An arginine and its neighbours: designing a nanobody against LptC

Let's begin with one arginine. It sits on a strand of the target, next to a lysine and a short walk from a second arginine, so this part of the surface is strongly positive. Around it lie greasy side chains and exposed strand backbone. A binder here has to deal with all three.

The target is LptC, a periplasmic protein of the lipopolysaccharide export machinery, here from a Chlamydiia bacterium. The binder is a nanobody. Both are numbered sequentially along the chains shown.

Target sequence: MIALIWVATLFARFDSHQLQRIAPAGKRIEIEDHSIWYIAPHSRSRIQDWKKGDTLQIYPNLDSFSNSSFPYYIKNKRKPLTPVASNLQLGPEKASTNAIWINQVHVANQQITLQNGQDKITHWQVEPKDKEFLKTWKPTQGIVIGNNKGLLSWWYSSCEYILINVNRGEWIRVQPLQN

Starting nanobody: QVQLVESGGGLVQPGGSLRLSCAASGSLDGFFVMGWYRQAPGKQRELVAHIRSLDSTDYADSVKGRFTISRDNAKNTVYLQMNSLKPEDTAVYYCNEANPIGNRFTFVGPGGDYSWGQGTQVTVSS

Computed backbone of the complex, before any changes:
């Protein structure tokens, strides 16, 4: 009997990531696009029981005491109460079929298209307040898609997602366009 | 403790070639990025090449086009093929984890998960 474990993918999130590897002492993790994330020292004990294939979600660290060094939290959906503080150390490896990069930037329309290693193109509306970032974002720059979760994030934007630009060290709020 | 053992150095004339090997005494599964470094007398240790999980590579400008980093995952070994050697390439060569930030070369200090090996001497002399 064929076991179907793809039911969760019927409503696949753009910000769903998979753990690939954990470095010794929990200093770094690699996710499915082979991007490398440095883990804050105080968070490293929390990942000791994380496993390859665990589903991860990345969202902004809005805590002003720590976010200059560790601008992102990583939440493991199997261990949701113990997120870890992190920073992107190295972006997706372009040879990965899971790597995502900028395809086109449409500054006037506040829109951006992304391409992955399987030649799929997705279309995104950019939060109007973030539009100035588009002037410097360019095709071929690497992207990791995160979640726009945080205390008041819903209040200030209807966008569900963020795009983390690995070449710029910046992120913008976005919503997928239906097409 | 994982030990990294460099080999393959030697004396060679300018324009010659050498192939360096870096073997670990244990598993390399914890390395995300592996690098070759060199240190000439009186100079700081510098990263010359690195290789990522899907064999993406990058090189210092001084060696680009002449050096090739590669690895054999089955042997847990990283290689540096050095062609068109110049006297300026004379140094002790080391391998270790590399920790690039934004694809910039970054020196991995001795406080990392792996200590430095003895290195392998490369001497390019006419």

Our arginine is Arg28 of the target, the lysine is Lys27, and the second arginine is Arg21. In the starting design, the binder's Phe32 lies over Arg21, Arg28 and the nearby isoleucines. Its Arg52 and Ser56 reach target Glu93, its Asn99 hydrogen-bonds to Arg28, and its Asp113 pairs with Lys27. Structures and effects alike are computed here: plausible predictions from a model, not measurements. The start is our first baseline.

1. Design 1 makes the change G102N in CDR3, and it ranks about the same as the baseline, which stays put. Gly102 pairs backbone to backbone with the target's Gln89, and Asn102 does exactly the same. The new side chain finds no steady partner of its own, which probably explains why so little happens.

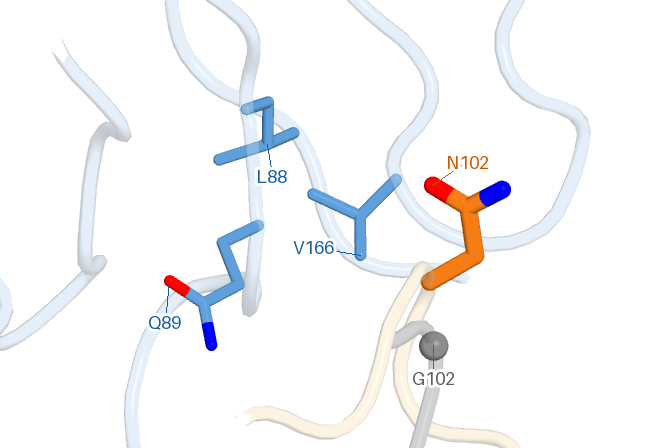
Close-up of G102N, with the old side chain in gray, the new one in orange, and target residues Leu88, Gln89 and Val166 in blue. Each close-up shows one of several predicted models, with close polar atoms joined by dashes; the discussion ignores those that don't recur across predictions.

2. Design 2 makes the change G111D, also in CDR3, and comes out ahead in the prediction, so it becomes the baseline. Gly111 has only a marginal contact with the target's Lys27. Asp111 lies against Lys27 and forms a salt bridge with Arg28. A negative charge placed on a positive patch is the likely reason.

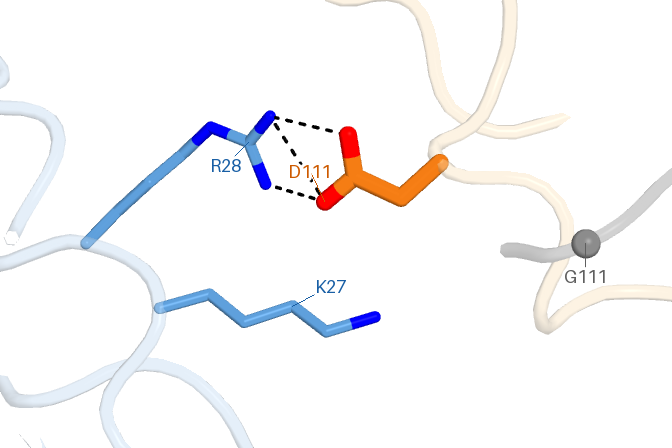
Close-up of G111D, with the old binder laid onto the new pose, beside target residues Lys27 and Arg28.

3. Design 3 makes two changes, D29E in CDR1 and R52K in CDR2, and is much less likely to bind, by the model. The baseline stays. Asp29 gives up its backbone hydrogen bond to target Arg21. Arg52 had hydrogen-bonded to the backbone of His34 and Gly91 and covered Leu90 and Glu93; Lys52 keeps only Glu93. The whole pose shifts, and Asp55 and Ser56 lose their backbone hydrogen bonds to Glu93. This design alone cannot say which change does the harm.

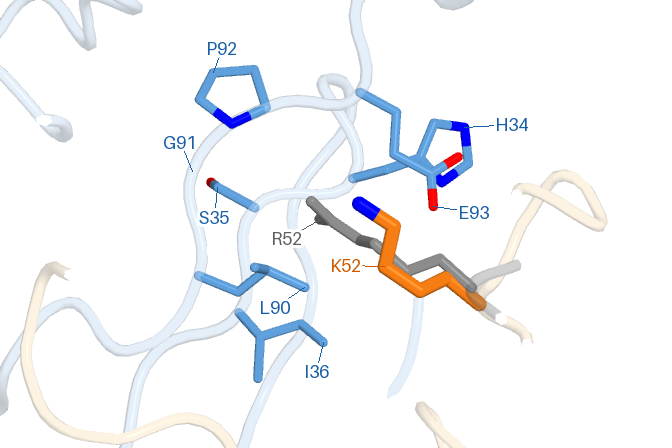
Close-up of R52K from the paired design, with target residues His34, Ile36, Leu90, Gly91 and Glu93 among those drawn.

4. Design 4 makes the change Y114F near the end of CDR3, and its predicted affinity is far lower. We keep the baseline. Tyr114 only grazes the target's Pro24, and Phe114 has no steady contact at all. Yet the pose moves: Phe31 settles on Arg21, Ile22 and Ala23, while Phe32 leaves Arg21, Ala23 and Ile29. All that is removed is one hydroxyl, so its polarity may matter to the binder's own loop, but the contacts do not show how.

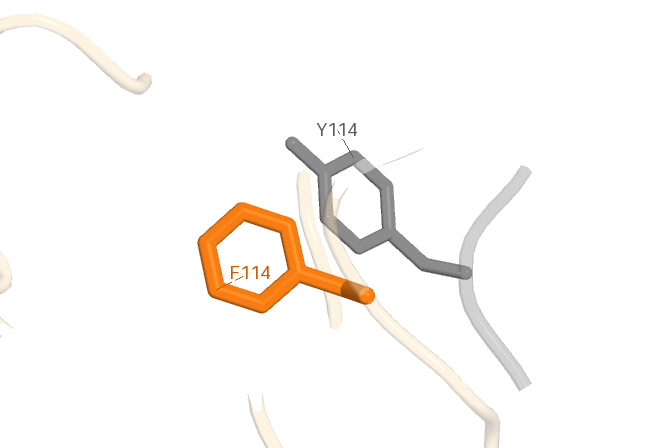
Close-up of Y114F, with the old binder laid onto the new pose and no target residue near enough to be drawn.

5. Design 5 makes the change R52K by itself, and it ranks far worse, leaving the baseline alone. So this change is enough to cause a large predicted loss without D29E. Arg52 holds the backbone of target residues His34 and Gly91 and lies on Leu90 and Glu93. With Lys52 the model cannot settle on a pose. Lysine keeps the positive charge but has a smaller hydrogen-bonding group, which is probably the difference in this setting.

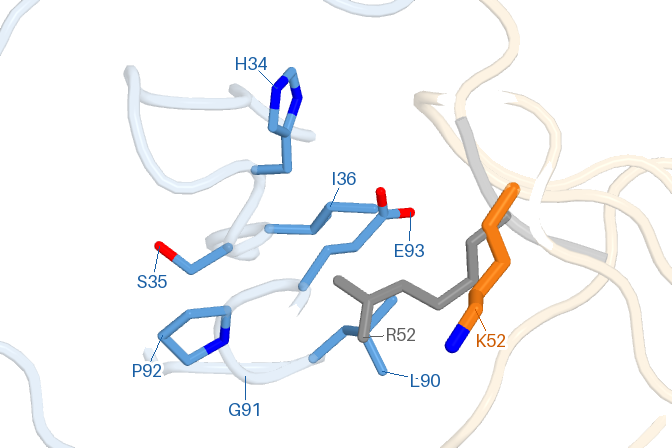
Close-up of R52K made alone, with target residues His34, Ile36, Leu90, Gly91 and Glu93 among those drawn.

6. Design 6 makes the change G102N again, now with Asp111 in place, and this time it is predicted to boost binding. It is carried forward as the baseline. The backbone pairing with target Gln89 survives, as before. In addition, the Asn102 side chain now lies against Leu90 and Val166 and hydrogen-bonds to the backbone of Gly91. The same change was neutral in design 1, so its value seems to depend on the surrounding loop.

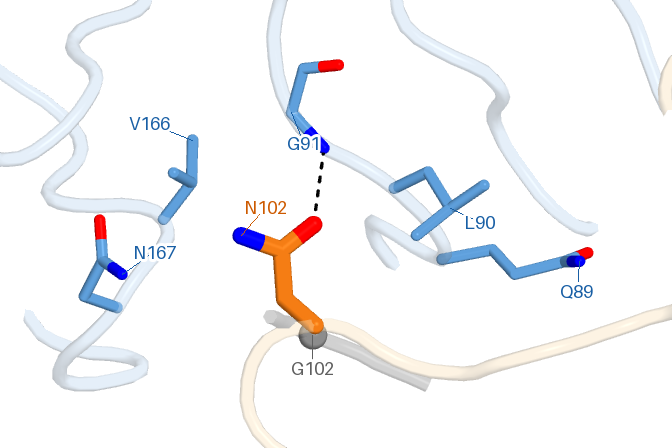
Close-up of G102N in the Asp111 background, with target residues Gln89, Leu90, Gly91, Val166 and Asn167.

7. Design 7 makes two changes, R52S in CDR2 and F107N in CDR3, and the pair ranks better, so both go into the baseline. Ser52 gives up Arg52's contacts and only brushes target residues Ile36 and Leu90; residue 107 has no steady contact before or after. The pose shifts. Phe32 leaves Ile22 and Glu30, and Ser53 drops its hydrogen bond to Glu30, but Val33 now lies on Leu90 and Glu97 forms salt bridges with Lys27 and Arg28. Those new charge pairs may well pay for the losses. How much each change contributes is unknown.

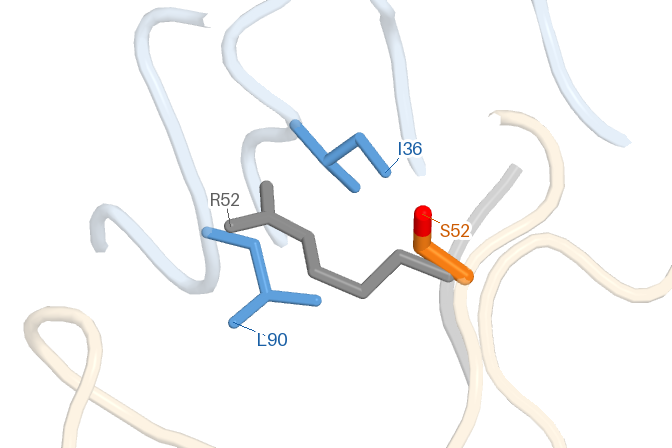
Close-up of R52S, with the old binder laid onto the new pose, beside target residues Ile36 and Leu90.

8. Design 8 makes the change P100V in CDR3, and it falls far behind in the prediction, so the baseline holds. Val100 keeps both of Pro100's contacts, the backbone hydrogen bond to target Gln89 and the packing on Leu90. The damage shows next door, where Asn99 loses Gln89 and Ile101 loses Asn87. Proline is the more rigid residue, so the loop may depend on that stiffness.

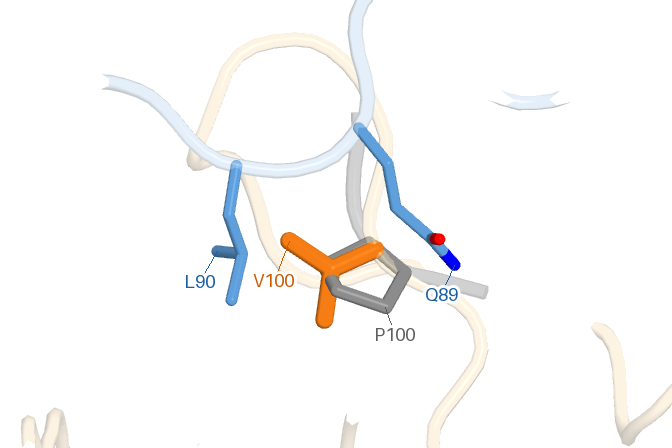
Close-up of P100V, with target residues Gln89 and Leu90.

9. Design 9 makes the change S53A in CDR2, and it is less likely to bind, by the model. The baseline is unchanged. Ser53 hydrogen-bonds to target Arg21; Ala53 merely sits close to it. Losing the only polar group on this small side chain is the likely cause.

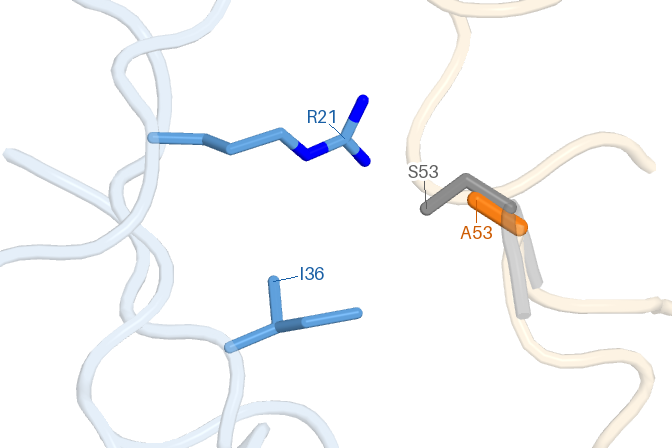
Close-up of S53A, with target residues Arg21 and Ile36.

10. Design 10 makes the change E97Q in CDR3, and its predicted affinity drops a long way, so it is set aside. Glu97 forms salt bridges with Lys27 and Arg28 of the target. Gln97 is almost the same size but carries no charge, and the model no longer commits to a pose. The negative charge itself appears to be what counts.

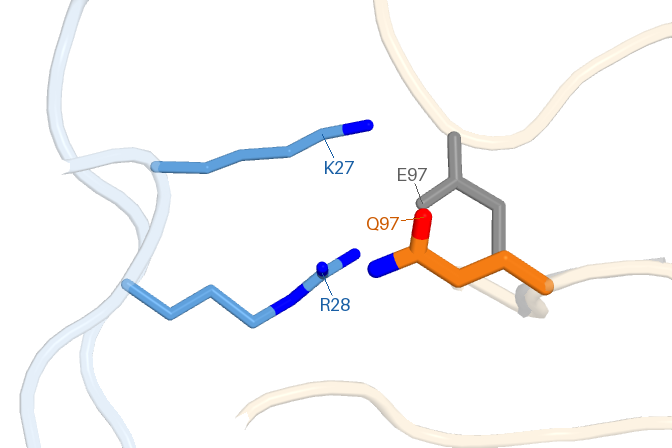
Close-up of E97Q, with the variant laid onto the earlier design's pose, beside target residues Lys27 and Arg28.

11. Design 11 makes the change S52E in CDR2, and it is predicted to diminish binding severely. The baseline remains. Ser52 is small and only skims target residues Ile36 and Leu90. With Glu52 there is no dependable pose to inspect. A charged group beside two greasy side chains is probably a poor fit.

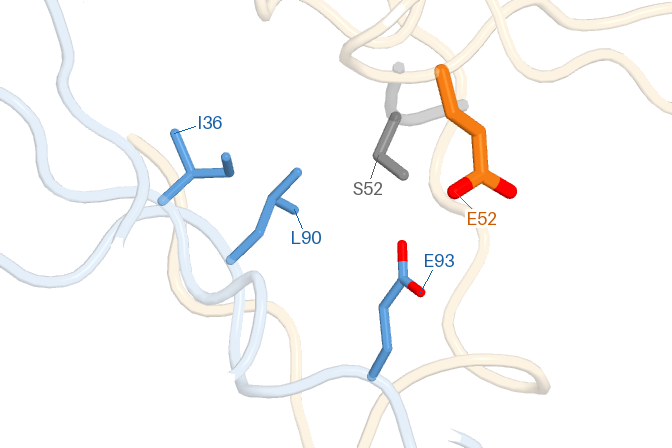
Close-up of S52E, with target residues Ile36, Leu90 and Glu93.

12. Design 12 makes two changes in CDR3, P100V and F105M, and the pair ranks worse than the baseline, which stays. Val100 keeps its backbone hydrogen bond to target Gln89 but loses Leu90, and residue 105 has no steady contact either way. Asn99 loses its hydrogen bonds to Arg28 and Gln89, a plausible source of the loss. The drop is smaller than for P100V alone, so F105M may soften it, though the contacts do not explain how.

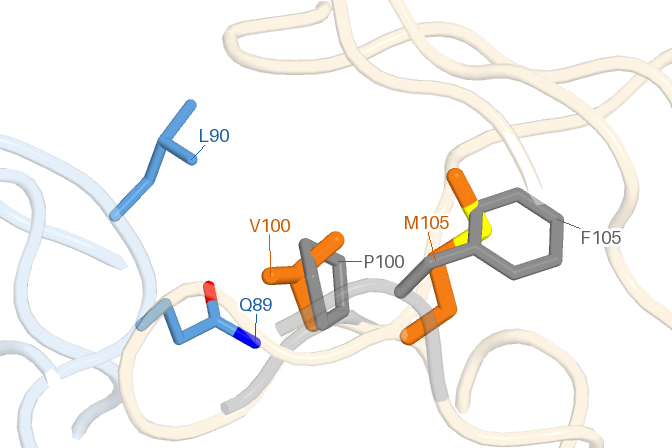
Close-up of P100V and F105M together, with target residues Gln89 and Leu90.

13. Design 13 makes the change V33F in CDR1, and it comes out far behind in the prediction. We keep the baseline. Val33 lies on target Leu90. Phe33 covers more, touching Arg28, Ile36, Gln89 and Leu90, while Ile101 loses Asn87. More contact has not meant a better result; the larger ring may be crowding its neighbours.

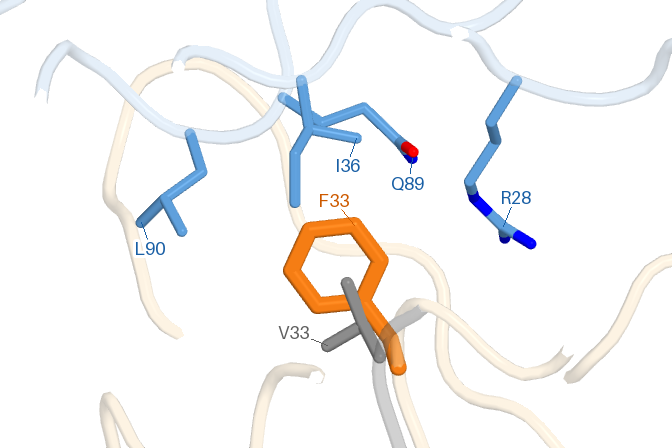
Close-up of V33F, with target residues Arg28, Ile36, Gln89 and Leu90.

14. Design 14 makes the change R104S in CDR3, and it ranks worse, so nothing is carried forward. Arg104 has only a light touch on target residues Asn167 and Arg168, and Ser104 has none that lasts. Elsewhere, Ala98 loses its backbone hydrogen bond to Arg28, while His50 gains Leu90. The shorter side chain probably cannot reach, but such slight contacts explain the result only in part.

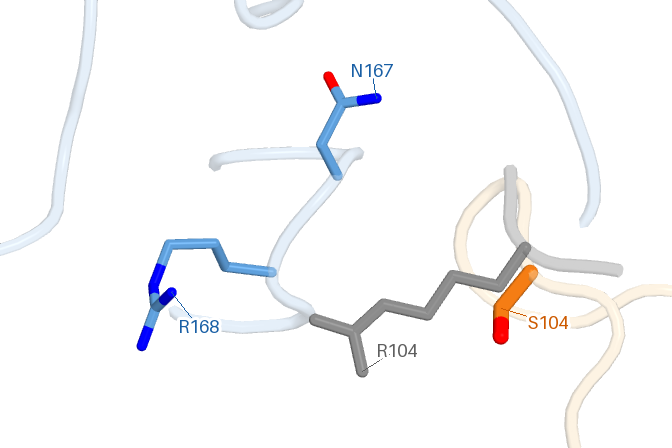
Close-up of R104S, with target residues Asn167 and Arg168.

15. Design 15 makes the change N99E in CDR3, and by the model it is far less likely to bind. The baseline stands. Asn99 hydrogen-bonds to both Arg28 and Gln89 of the target. Glu99 might be expected to suit Arg28, yet the model finds no reliable pose. The contacts do not tell us why; a neutral side chain simply seems to be preferred here.

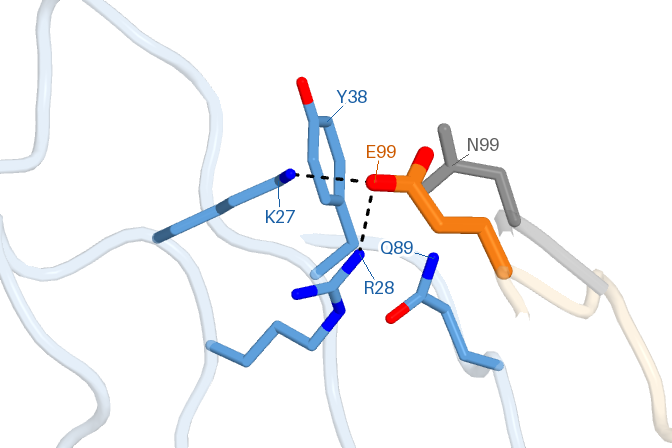
Close-up of N99E, with target residues Lys27, Arg28, Tyr38 and Gln89.

16. Design 16 makes the change N99S at the same position, and its predicted affinity is lower, though not drastically. The baseline is kept. Ser99 holds on to target Arg28 but loses Gln89, and Ala98 gives up its backbone hydrogen bond to Arg28. Serine is neutral too, but shorter, and probably cannot serve both partners.

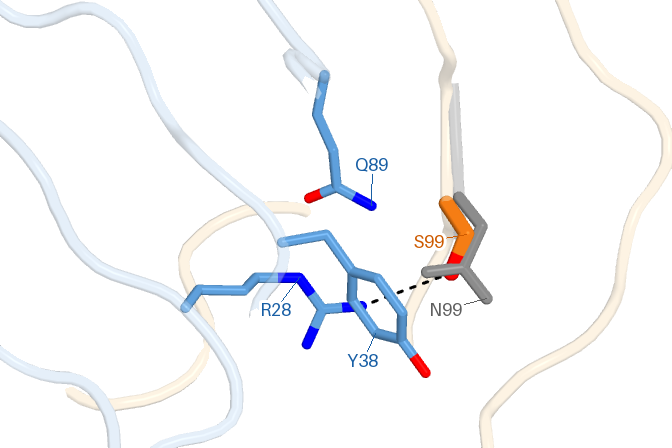
Close-up of N99S, with target residues Arg28, Tyr38 and Gln89.

The overall best is therefore design 7, which carries G111D, G102N, R52S and F107N, and it is predicted to bind far better than the start.

Final nanobody: QVQLVESGGGLVQPGGSLRLSCAASGSLDGFFVMGWYRQAPGKQRELVAHISSLDSTDYADSVKGRFTISRDNAKNTVYLQMNSLKPEDTAVYYCNEANPINNRFTNVGPDGDYSWGQGTQVTVSS

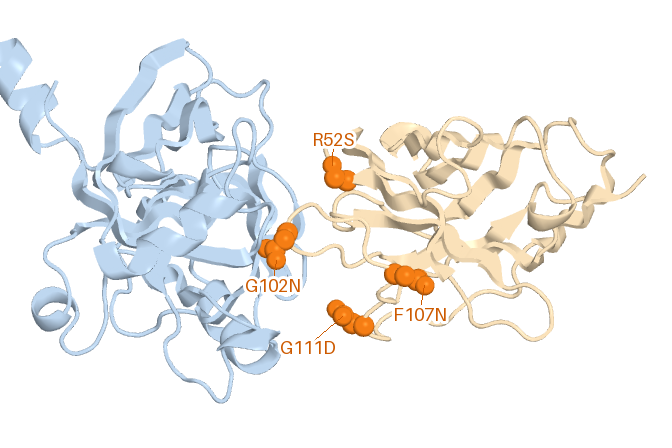
The whole final complex, with the target in pale blue, the binder in pale orange, and the side chains that differ from the start as orange spheres.

So what does this target seem to want? First, negative charge over Lys27 and Arg28. The predictions favor Glu97, whose charge could not be removed cheaply, and Asp111, with Asp113 also pairing with Lys27, though that residue was never varied. More acid is not automatically better, since glutamate failed at both 99 and 52.

Second, a CDR3 that runs along the target's Leu88 and Gln89. The predictions favor Asn99, neutral and long enough for two partners, and Pro100, where valine lost both times. Asn102 helped only once Asp111 was present.

Third, modest greasy contacts. Val33 on Leu90 is favored over a bulkier phenylalanine, while Phe32 covers Arg21, Arg28 and the isoleucines but was never tested. At 53, a small hydroxyl for Arg21 is preferred.

Some lessons stay open. Serine at 52 arrived together with F107N, so neither can claim the gain, and D29E and F105M were never tried alone. Tyr114 and Arg104 barely meet the target, yet the predictions favor keeping both. The thing to avoid is assuming that a similar side chain, or a larger contact, will do as well.